# Editing a minibinder against a haloacid dehalogenase

The target was a haloacid dehalogenase from Bacteria candidate phyla.

Target sequence: MIKVILFDLDGTLYKSPEVRKKFAEAAYHALAKLKKIPVKKAKSLIEDRREELKKKHGFPVPYTLTLVQFGMPVEMWHKENIDFFDPRDYLTQNGELKEMLLGLRKRCRLAILTNNNEVQAQRILEALKVRDLFARVFSYNSFKTMKPNPQFFKKAAKEMDVNPNECLVVGDRYSVDLIPAQNLGMKIYEVKGPDDIKKLITALLSVA

Starting binder sequence: NSPFGAKGADSPERLAQNVNYLLWQAEMDAGSREAVKAHMRKIRDIMRGASPEDRRRLMRLAEAYAKKYGLERYLPELN

Predicted complex (target, then binder):
């Protein structure tokens, strides 16, 4: 029986090309500042390294993991990221999303499992007007780890006092969000964006 | 037909993504022979459930990864 749903945040509860672009630009700016190089060179270094890592792992690697390989402390990256832009300037509430999440909460506790830092995650949830629907927000800051590290999923399940087979992970990235969960015995649900969450209530009822 | 599974998980692309993930986990756990062997045995199980064509493709993927990242001694676990 599913007791907890762990939702990815970016690309799952909202989709914004502009917010995604801002997170990328923040990474380029952060590396440029650390290495004292032009932003254009920092972009090239970051994207070349991300392509190399993608070829190795078969999935796009998060900017945090890429920046760490260039020697950037995660705390520095988070500070630069938070100061660079505010996602609340680009996002608005989604009434349909809120209704869908309220329906799901009648059956399951809801939590966020995101690679984002806590400050940006809270800002995004505030802009979407859905923060109050989640019992917990698990961010990089929660355990100093991120997806696809299986420990992130394990620690989140432990904090929710559930076994992996009682968890459903909902995300938009098969390799980063879903494969790790599936390998732990969690149930998975792939979405392309918030509109796909509508079908999740029906899916939950089909296995009741 | 659970609605909570990996749809298309047997496609060549998704089989490769699953195998790549397990190879990456094996690399991260390289300090523990038993953890690496456990990951490799999961890859073996994926390959055994795949078509002969996909199995050959997945074996080439695993061999290339193992050669590049120092896991060659564990390749026999895939048999």
């Amino acid at each position: 029986m599913i007791k907890v749903i762990l939702f990815d945040l970016d690309g799952t509860l909202y989709k914004s090309p502009e917010v995604r672009k801002k997170f990328a630009e923040a990474a380029y700016h952060a590396l440029a500042k650390l290495k004292k190089i032009p932003v254009k060179k920092a972009k090239s270094l970051i994207e070349d390294r991300r392509e190399e890592l993608k070829k190795k792992h078969g999935f796009p690697v998060p900017y945090t993991l890429t920046l760490v390989q260039f020697g950037m402390p995660v705390e520095m990256w988070h500070k630069e990221n938070i100061d660079f832009f505010d996602p609340r300037d680009y996002l608005t509430q989604n009434g349909e999303l809120k209704e869908m999440l309220l329906g799901l909460r009648k059956r399951c506790r809801l939590a966020i499992l995101t690679n984002n830092n806590e400050v940006q995650a809270q800002r995004i949830l505030e802009a979407l007007k859905v923060r109050d629907l989640f019992a917990r927000v698990f961010s990089y800051n929660s355990f100093k780890t991120m997806k696809p590290n299986p420990q992130f999923f394990k620690k989140a399940a432990k904090e929710m006092d559930v076994n992996p087979n009682e968890c459903l992970v909902v995300g938009d990235r098969y390799s980063v969000d879903l494969i790790p969960a599936q390998n732990l015995g969690m149930k998975i649900y792939e979405v392309k964006g918030p509109d796909d969450i509508k079908k999740l209530i029906t899916a939950l009822l089909s296995v009741a | 037909n659970s609605p909570f599974g990996a749809k298309g998980a047997d496609s060549p692309e998704r089989l490769a993504q699953n195998v790549n993930y397990l190879l990456w986990q094996a690399e991260m756990d390289a300090g523990s022979r038993e953890a690496v062997k456990a990951h490799m045995r999961k890859i073996r199980d994926i390959m055994r459930g795949a078509s002969p064509e996909d199995r050959r493709r997945l074996m080439r993927l695993a061999e290339a990864y193992a050669k590049k990242y120092g896991l060659e001694r564990y390749l026999p676990e895939l048999n």

Every structure and effect on binding described here was computed, not measured in an experiment.

## Step 1: p.Arg14Gln + p.Lys42Trp

Arg14, in the binder's first helix, packed against target Tyr174 and formed a salt bridge with target Glu190. Lys42, in its second helix, grazed target Asn183. Predictions suggested that p.Arg14Gln + p.Lys42Trp might render the binder far less potent than the starting design.

No reliable pose emerged, and the edits were dropped. Neutral glutamine cannot form a salt bridge and tryptophan adds considerable bulk, so either could have been responsible.

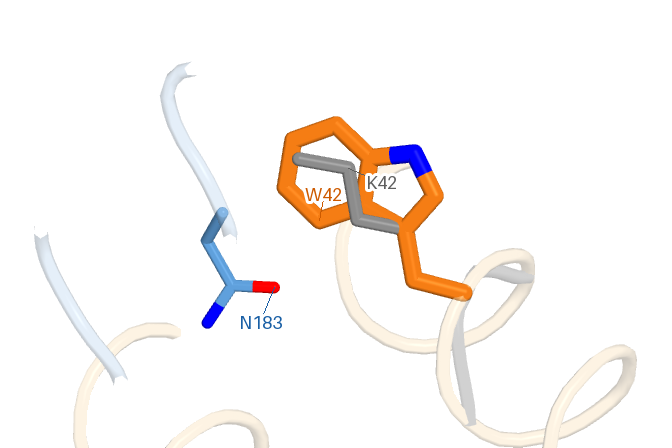
The p.Lys42Trp edit on the earlier pose near target Asn183, with the old side chain gray, the new one orange and target residues blue. The close-ups each come from a single predicted structure, whose polar contacts are dashed; only those that persist from model to model count as bonds in the text.

## Step 2: p.Asn18Leu + p.Lys42Trp

Binder Asn18, in the first helix, hydrogen-bonded to target Tyr174 and rested on target Ile179, while binder Lys42 lay at the edge of target Asn183. Evaluating p.Asn18Leu + p.Lys42Trp gave a much looser predicted binder than the starting design.

The variant could not be placed confidently and was discarded. Leucine's side chain cannot hydrogen-bond, but Trp42, shared with step 1, was also a suspect.

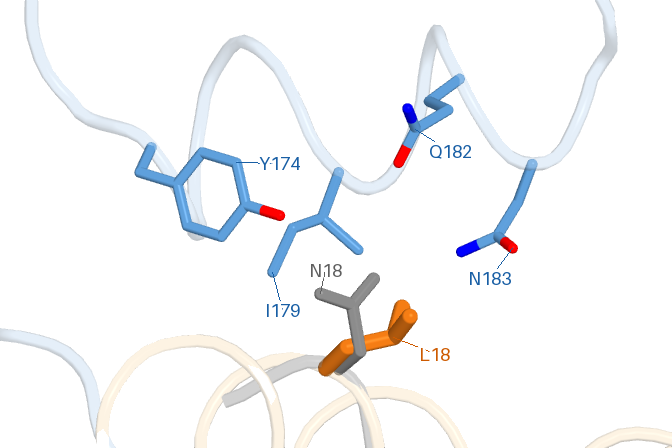
The p.Asn18Leu edit on the earlier pose, with target Tyr174, Ile179 and Asn183.

## Step 3: p.Gln17Leu + p.Asn18His

Both of these first-helix binder residues touched target Tyr174, Gln17 by packing and Asn18 by a hydrogen bond. Tighter binding was computed for p.Gln17Leu + p.Asn18His, which became the best design so far.

Leu17 packed against target Gly58 as well as Tyr174. His18 stayed on target Ile179 and hydrogen-bonded to target Asn183 instead. Binder Asn20 also gained hydrogen bonds to the target backbone at Lys56 and His57. Leucine may have suited the surface left open by glycine's lack of a side chain, though neither edit was tested alone.

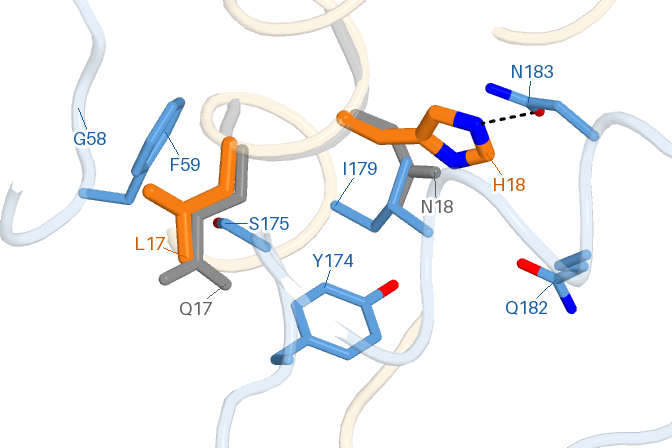
The p.Gln17Leu + p.Asn18His edits, with target Gly58, Tyr174, Ile179 and Asn183.

## Step 4: p.Gly5Asp + p.Lys42His

Gly5, in the binder's N-terminal loop, made a backbone-to-backbone hydrogen bond with Ile188 in a target strand. Binder Lys42 now bonded to the backbone of target Asn183. With p.Gly5Asp + p.Lys42His, the modelled association seemed to deteriorate, and neither edit was kept.

Asp5 found no stable partner, His42 merely packed on target Asn183, and binder Asn20 lost its backbone hydrogen bonds. Glycine's flexibility may have helped the loop meet the strand, and histidine lacks lysine's reach.

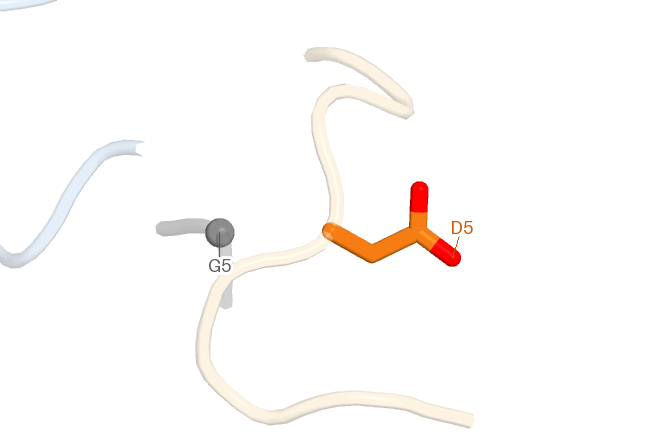
The p.Gly5Asp edit, with the old binder laid onto the new pose and no target residue near enough to draw.

## Step 5: p.Leu17Met + p.Tyr21Phe

Binder Leu17 touched target Gly58 and Tyr174. One helical turn along, Tyr21 packed on target Pro148, Ile179 and Pro180 and hydrogen-bonded to the Pro148 backbone. Placed in the best design so far, p.Leu17Met + p.Tyr21Phe shifted predicted binding very unfavorably, so the pair was dropped.

Phe21 kept the packing and added target Phe59, but had no hydroxyl for the hydrogen bond. Met17 left target Gly58, and binder Asn20 lost its bonds to the neighboring target backbone. These losses plausibly outweighed the added packing.

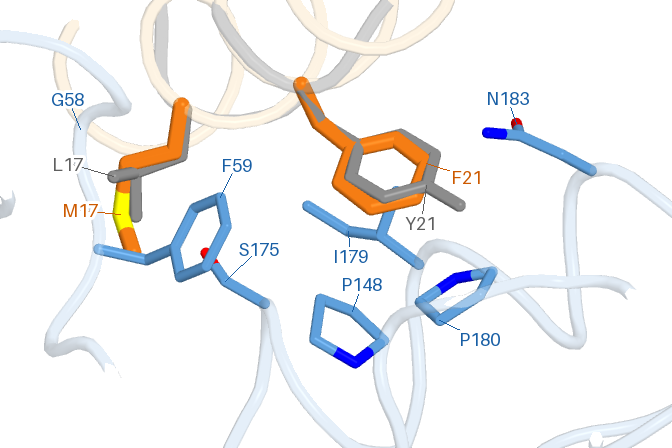
The p.Leu17Met + p.Tyr21Phe edits, with target Gly58, Phe59, Pro148, Ile179 and Pro180.

## Step 6: p.His18Asn + p.Gln25Arg

Binder His18 contacted target Ile179 and Asn183, and Gln25, farther along the first helix, lay against target Pro150. The p.His18Asn + p.Gln25Arg variant was predicted to bind more avidly and became the best design so far, with Leu17 carried forward.

The restored Asn18 regained its hydrogen bond to target Tyr174, and Arg25 stayed on target Pro150. Binder Tyr21 exchanged target Pro148 for Asn183, while Leu17 left target Tyr174. Arginine's longer chain may have covered the proline better, but the contacts did not reveal which edit helped.

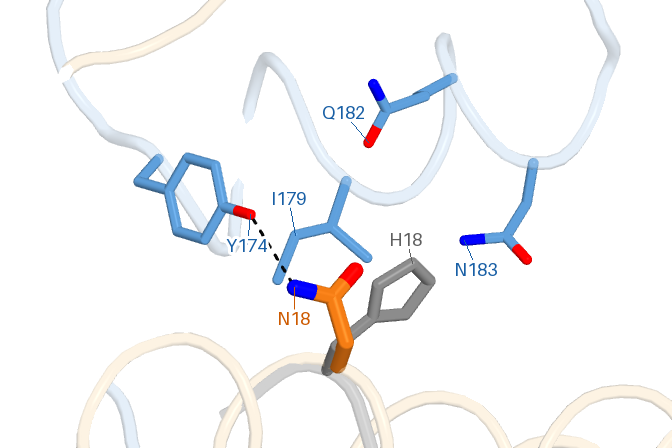
The p.His18Asn edit, with target Tyr174, Ile179 and Asn183.

## Step 7: p.Lys7Pro + p.Asn20Ser

The backbone of binder loop residue Lys7 hydrogen-bonded to target Glu190, and first-helix Asn20 bonded to the backbone of target His57. In the model, p.Lys7Pro + p.Asn20Ser left the binder about equally potent, and the edits were not adopted.

Pro7, which has no backbone NH, packed against target Glu190 instead, while the shorter Ser20 made no lasting contact. Neither original hydrogen bond appeared essential.

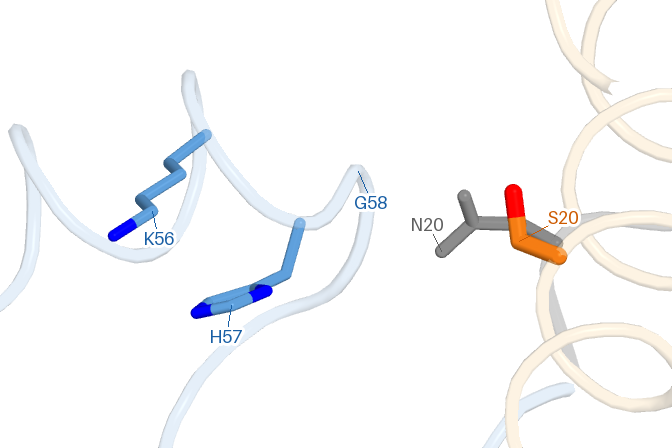
The p.Asn20Ser edit, with target Lys56, His57 and Gly58.

## Step 8: p.Pro3Ile + p.Asn20Ser

Binder loop residue Pro3 sat on Ala203 and Val207 of a target helix, and binder Asn20 bonded to target His57. Evaluating p.Pro3Ile + p.Asn20Ser gave a predicted binder about as tight as the best design so far, which stayed in place.

Ile3 covered the same target residues, and Ser20 only brushed target His57. The nonpolar patch apparently accepted isoleucine as readily as proline.

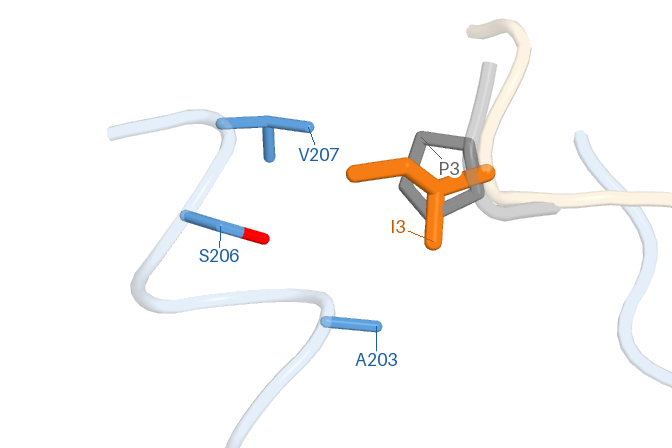
The p.Pro3Ile edit, with target Ala203, Ser206 and Val207.

## Step 9: p.Pro3Val + p.Tyr69His

Binder Pro3 touched target Ala203 and Val207, and Tyr69, in the binder's third helix, leaned on target Lys56. Essentially unaltered binding was computed for p.Pro3Val + p.Tyr69His, and the edits were set aside.

Val3 retained only target Ala203, His69 had no steady partner, and binder Leu17 picked up target Phe59. The lost contacts were probably minor, or were offset by the new one.

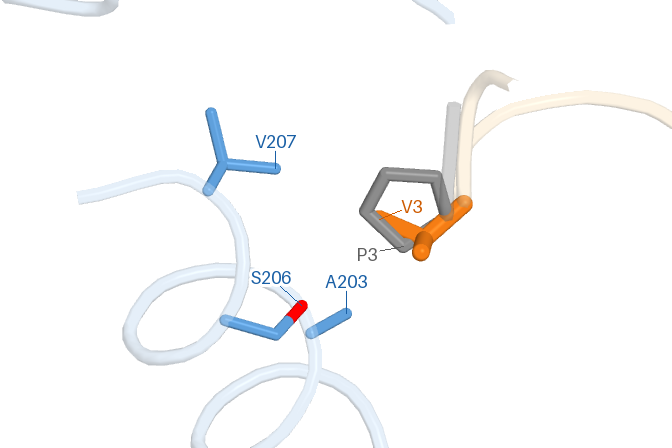
The p.Pro3Val edit, with target Ala203, Ser206 and Val207.

## Step 10: p.Leu17Met + p.Arg25Gln

Binder Leu17 rested on target Gly58, and binder Arg25 on target Pro150. With p.Leu17Met + p.Arg25Gln, the predicted association seemed to weaken, so Leu17 and Arg25 stayed.

Met17 touched target Tyr174 instead of Gly58, as in step 5, and Gln25 remained on target Pro150. Binder Tyr21 regained its bond to target Pro148, and binder Trp24 reached target Phe59. Branched leucine may have fitted beside target Gly58 better than methionine, although losing the arginine could also explain the decline.

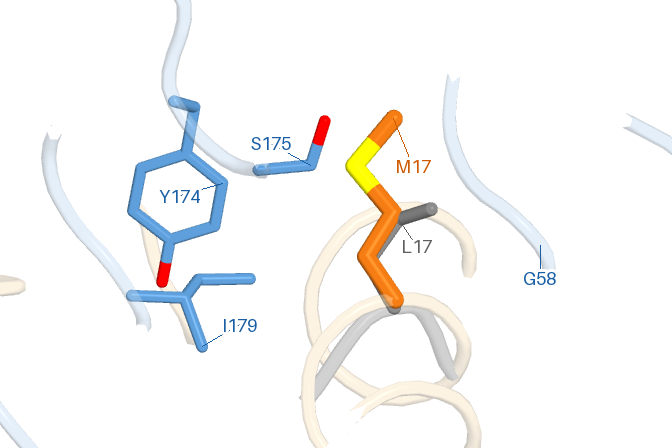
The p.Leu17Met edit, with target Gly58, Tyr174 and Ile179.

## Step 11: p.Lys7Phe + p.Asn18Pro

Binder Lys7 bonded through its backbone to target Glu190, while binder Asn18 engaged target Tyr174 and Ile179. Introduced into the best design so far, p.Lys7Phe + p.Asn18Pro shifted computed binding sharply for the worse and was discarded.

No dependable pose was found. Proline disrupts a helix's backbone hydrogen bonding, and position 7 had already tolerated a substitution, so Pro18 was the likelier cause.

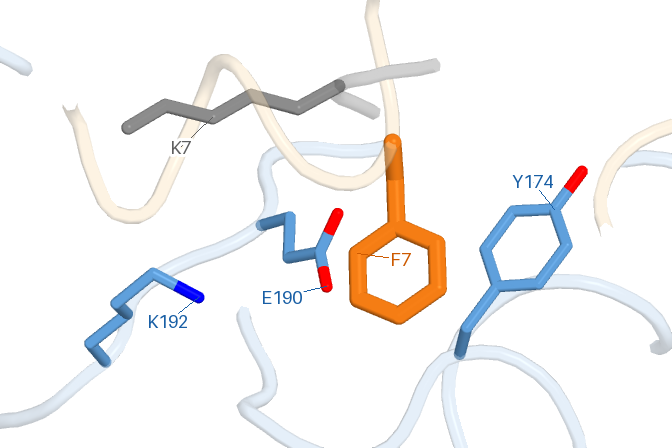
The p.Lys7Phe edit on the earlier pose, with target Tyr174, Glu190 and Lys192.

## Step 12: p.Arg14Gln + p.Tyr69Phe

Binder Arg14 lay against target Tyr174 and paired with target Glu190, and binder Tyr69 touched target Lys56. The p.Arg14Gln + p.Tyr69Phe variant was expected to bind far less avidly and was not kept.

As in step 1, a variant carrying Gln14 had no trustworthy pose. Since position 69 had tolerated histidine, suspicion fell mainly on the loss of arginine and its salt bridge.

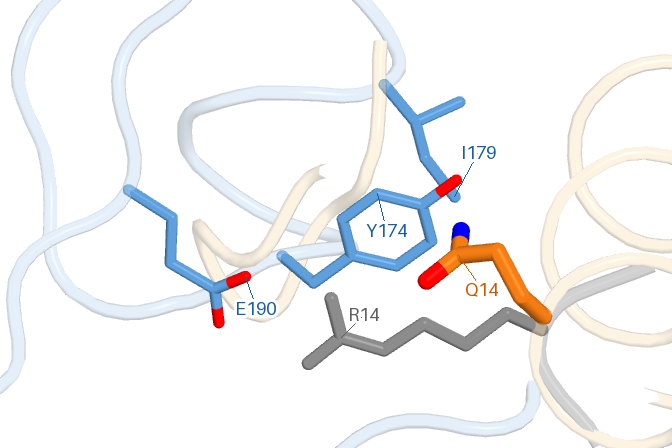
The p.Arg14Gln edit on the earlier pose, with target Tyr174, Ile179 and Glu190.

## Step 13: p.Ala9Gly + p.Tyr65Met

Binder loop residue Ala9 skimmed target Tyr174, and third-helix Tyr65 skimmed target Lys56. Modelling suggested that p.Ala9Gly + p.Tyr65Met might render the binder less potent, and the pair was dropped.

Both replacements remained marginal, with Met65 also brushing target His57. Elsewhere, binder Leu17, Asn18 and Trp24 gained contacts, but binder Gly5 lost its backbone bond to target Ile188. The added glycine may have loosened the loop.

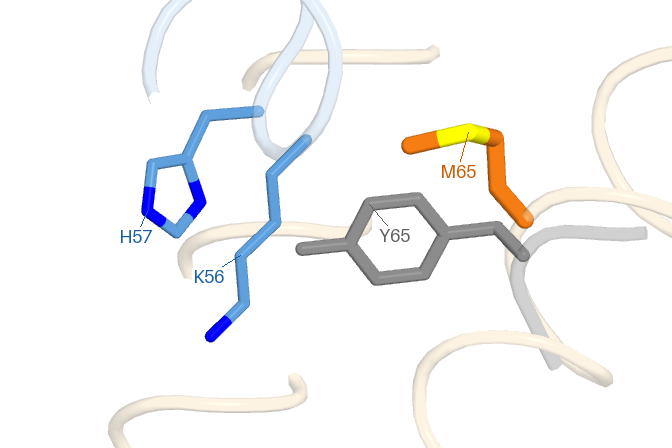
The p.Tyr65Met edit, with target Lys56 and His57.

## Step 14: p.Ala6Tyr + p.Tyr69Asp

Binder loop residue Ala6 nestled against target Tyr174 and Glu190, while binder Tyr69 packed on target Lys56. Evaluating p.Ala6Tyr + p.Tyr69Asp gave a much looser predicted binder, which was discarded.

Tyr6 lay against target Gln182 instead, and Asp69 only grazed target His57. Binder Asn18 switched its hydrogen bond from target Tyr174 to Asn183. Tyrosine was probably too large for alanine's niche, though the new charge at position 69 may have contributed.

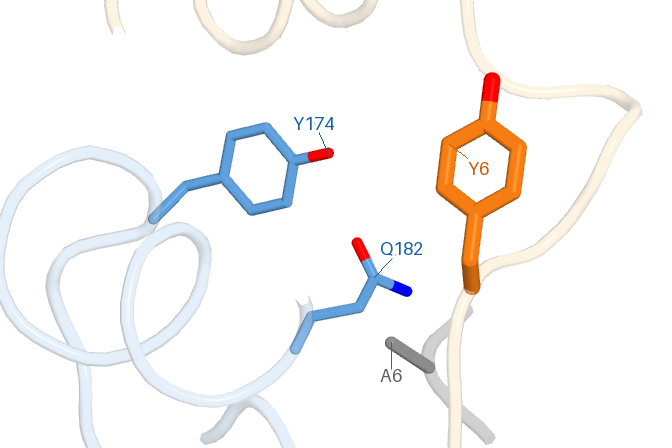
The p.Ala6Tyr edit, with the old binder laid onto the new pose, near target Tyr174 and Gln182.

## Step 15: p.Leu17Phe + p.Asn20Leu

Binder Leu17 packed on target Gly58, and binder Asn20 bonded to the backbone of the adjacent target His57. Far weaker binding was computed for p.Leu17Phe + p.Asn20Leu, and neither edit was retained.

The complex could not be modelled with confidence. Serine had been tolerated at position 20, so crowding or a covered polar backbone seemed likelier causes than the missing hydrogen bond alone.

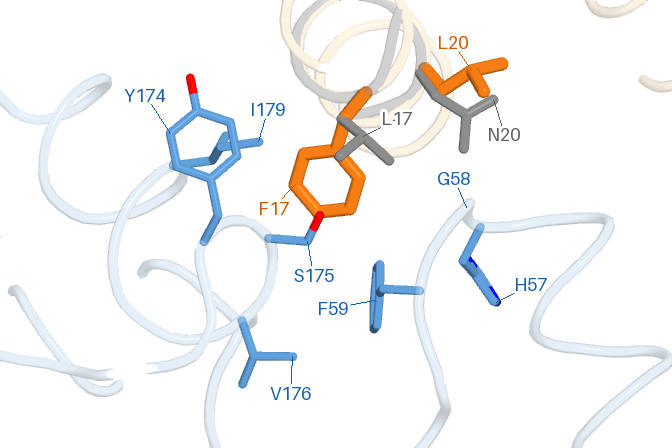
The p.Leu17Phe + p.Asn20Leu edits on the earlier pose, with target His57, Gly58, Phe59 and Tyr174.

## Step 16: p.Ala6Asn + p.Tyr21Met

Binder Ala6 touched target Tyr174 and Glu190, and binder Tyr21 covered target Ile179, Pro180 and Asn183. With p.Ala6Asn + p.Tyr21Met, the computed association seemed to deteriorate, and the edits were dropped.

Asn6 hydrogen-bonded to target Tyr174, while binder Asn18 lost that bond. Met21 touched target Phe59, Pro148, Ser175 and Ile179 but left Pro180 and Asn183. The backbone bond to target Ile188 passed from binder Gly5 to Phe4. A displaced loop or the missing tyrosine could each account for the result.

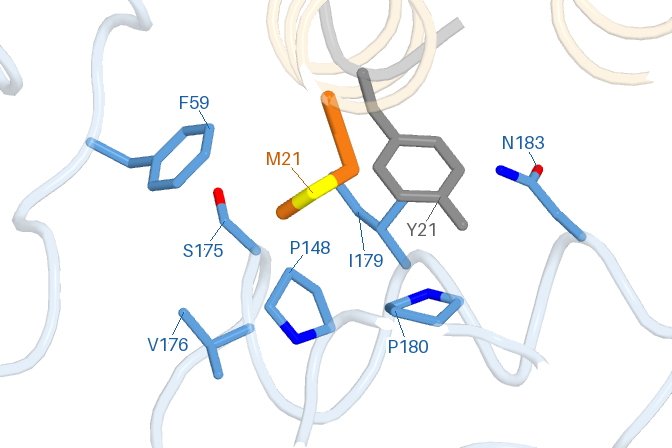
The p.Tyr21Met edit, with target Phe59, Pro148, Ile179, Pro180 and Asn183.

## Step 17: p.Arg14Lys + p.Arg25Tyr

Binder Arg14 engaged target Tyr174 and Glu190, and binder Arg25 rested on target Pro150. Placed in the best design so far, p.Arg14Lys + p.Arg25Tyr shifted predicted binding very unfavorably and was not adopted.

Lys14 kept both the packing and the salt bridge. Tyr25 stayed on target Pro150 and added a hydrogen bond to target Asn149, while binder Tyr21 moved from target Asn183 back to Pro148. These contacts did not explain so large a decline. Arginine's flat guanidinium group may have mattered at either position.

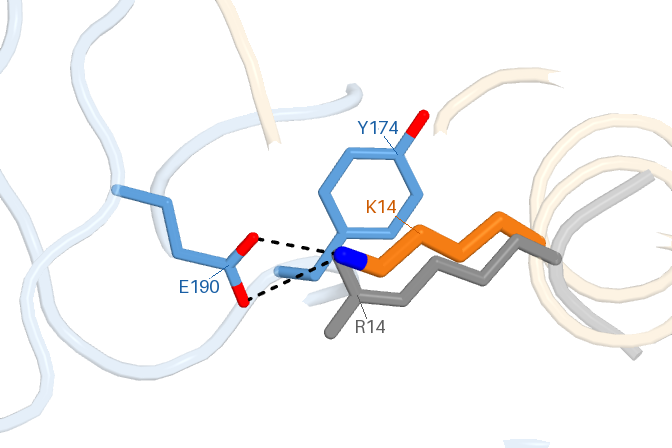
The p.Arg14Lys edit, with target Tyr174 and Glu190.

## Final design and what the target favored

The best design overall came from step 6 and differed from the start by p.Gln17Leu + p.Gln25Arg. It was predicted to bind far better than the starting design, with a confidently modelled interface.

Final binder sequence: NSPFGAKGADSPERLALNVNYLLWRAEMDAGSREAVKAHMRKIRDIMRGASPEDRRRLMRLAEAYAKKYGLERYLPELN

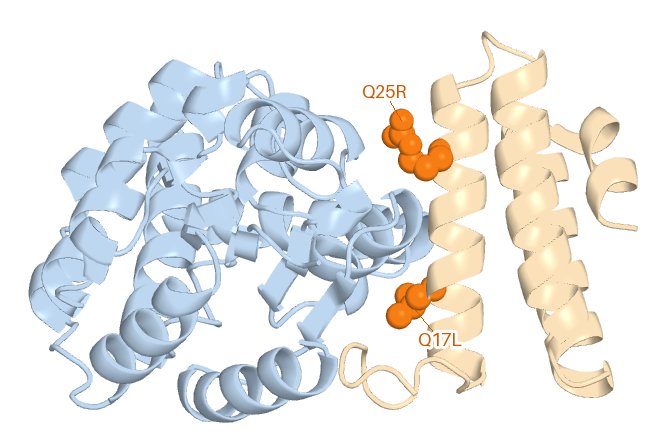
The whole final complex, with the target pale blue, the binder pale orange and the side chains that differ from the start as orange spheres.

Because edits came in pairs, preferences at single positions remained inferences. Along the binder's first helix, the predictions favored arginine at 14 against target Tyr174 and Glu190, leucine at 17 beside target Gly58, and a hydrogen-bonding residue such as asparagine at 18. They also favored tyrosine at 21 over target Ile179 and Pro180, and arginine at 25 on target Pro150. Binder Trp24, on target His57 and Pro148, and binder Glu27, paired with target Lys56, were never edited.

In the binder's loop, the likewise unedited Phe4 occupied a largely hydrophobic site that included target Ile2, Leu168, Leu204 and Val207. The predictions favored small residues after it, with Gly5 meeting the target strand and Ala6 against target Tyr174. Binder Lys42 supplied a hydrogen bond to the target Asn183 backbone. Binder positions 3, 7, 20 and 69 tolerated some substitutions without predicted gain.

The predictions argued against replacing binder Arg14, Tyr21 or Lys42, enlarging positions 5 and 6, putting proline in the first helix, or crowding the target's His57 and Gly58 with larger nonpolar side chains.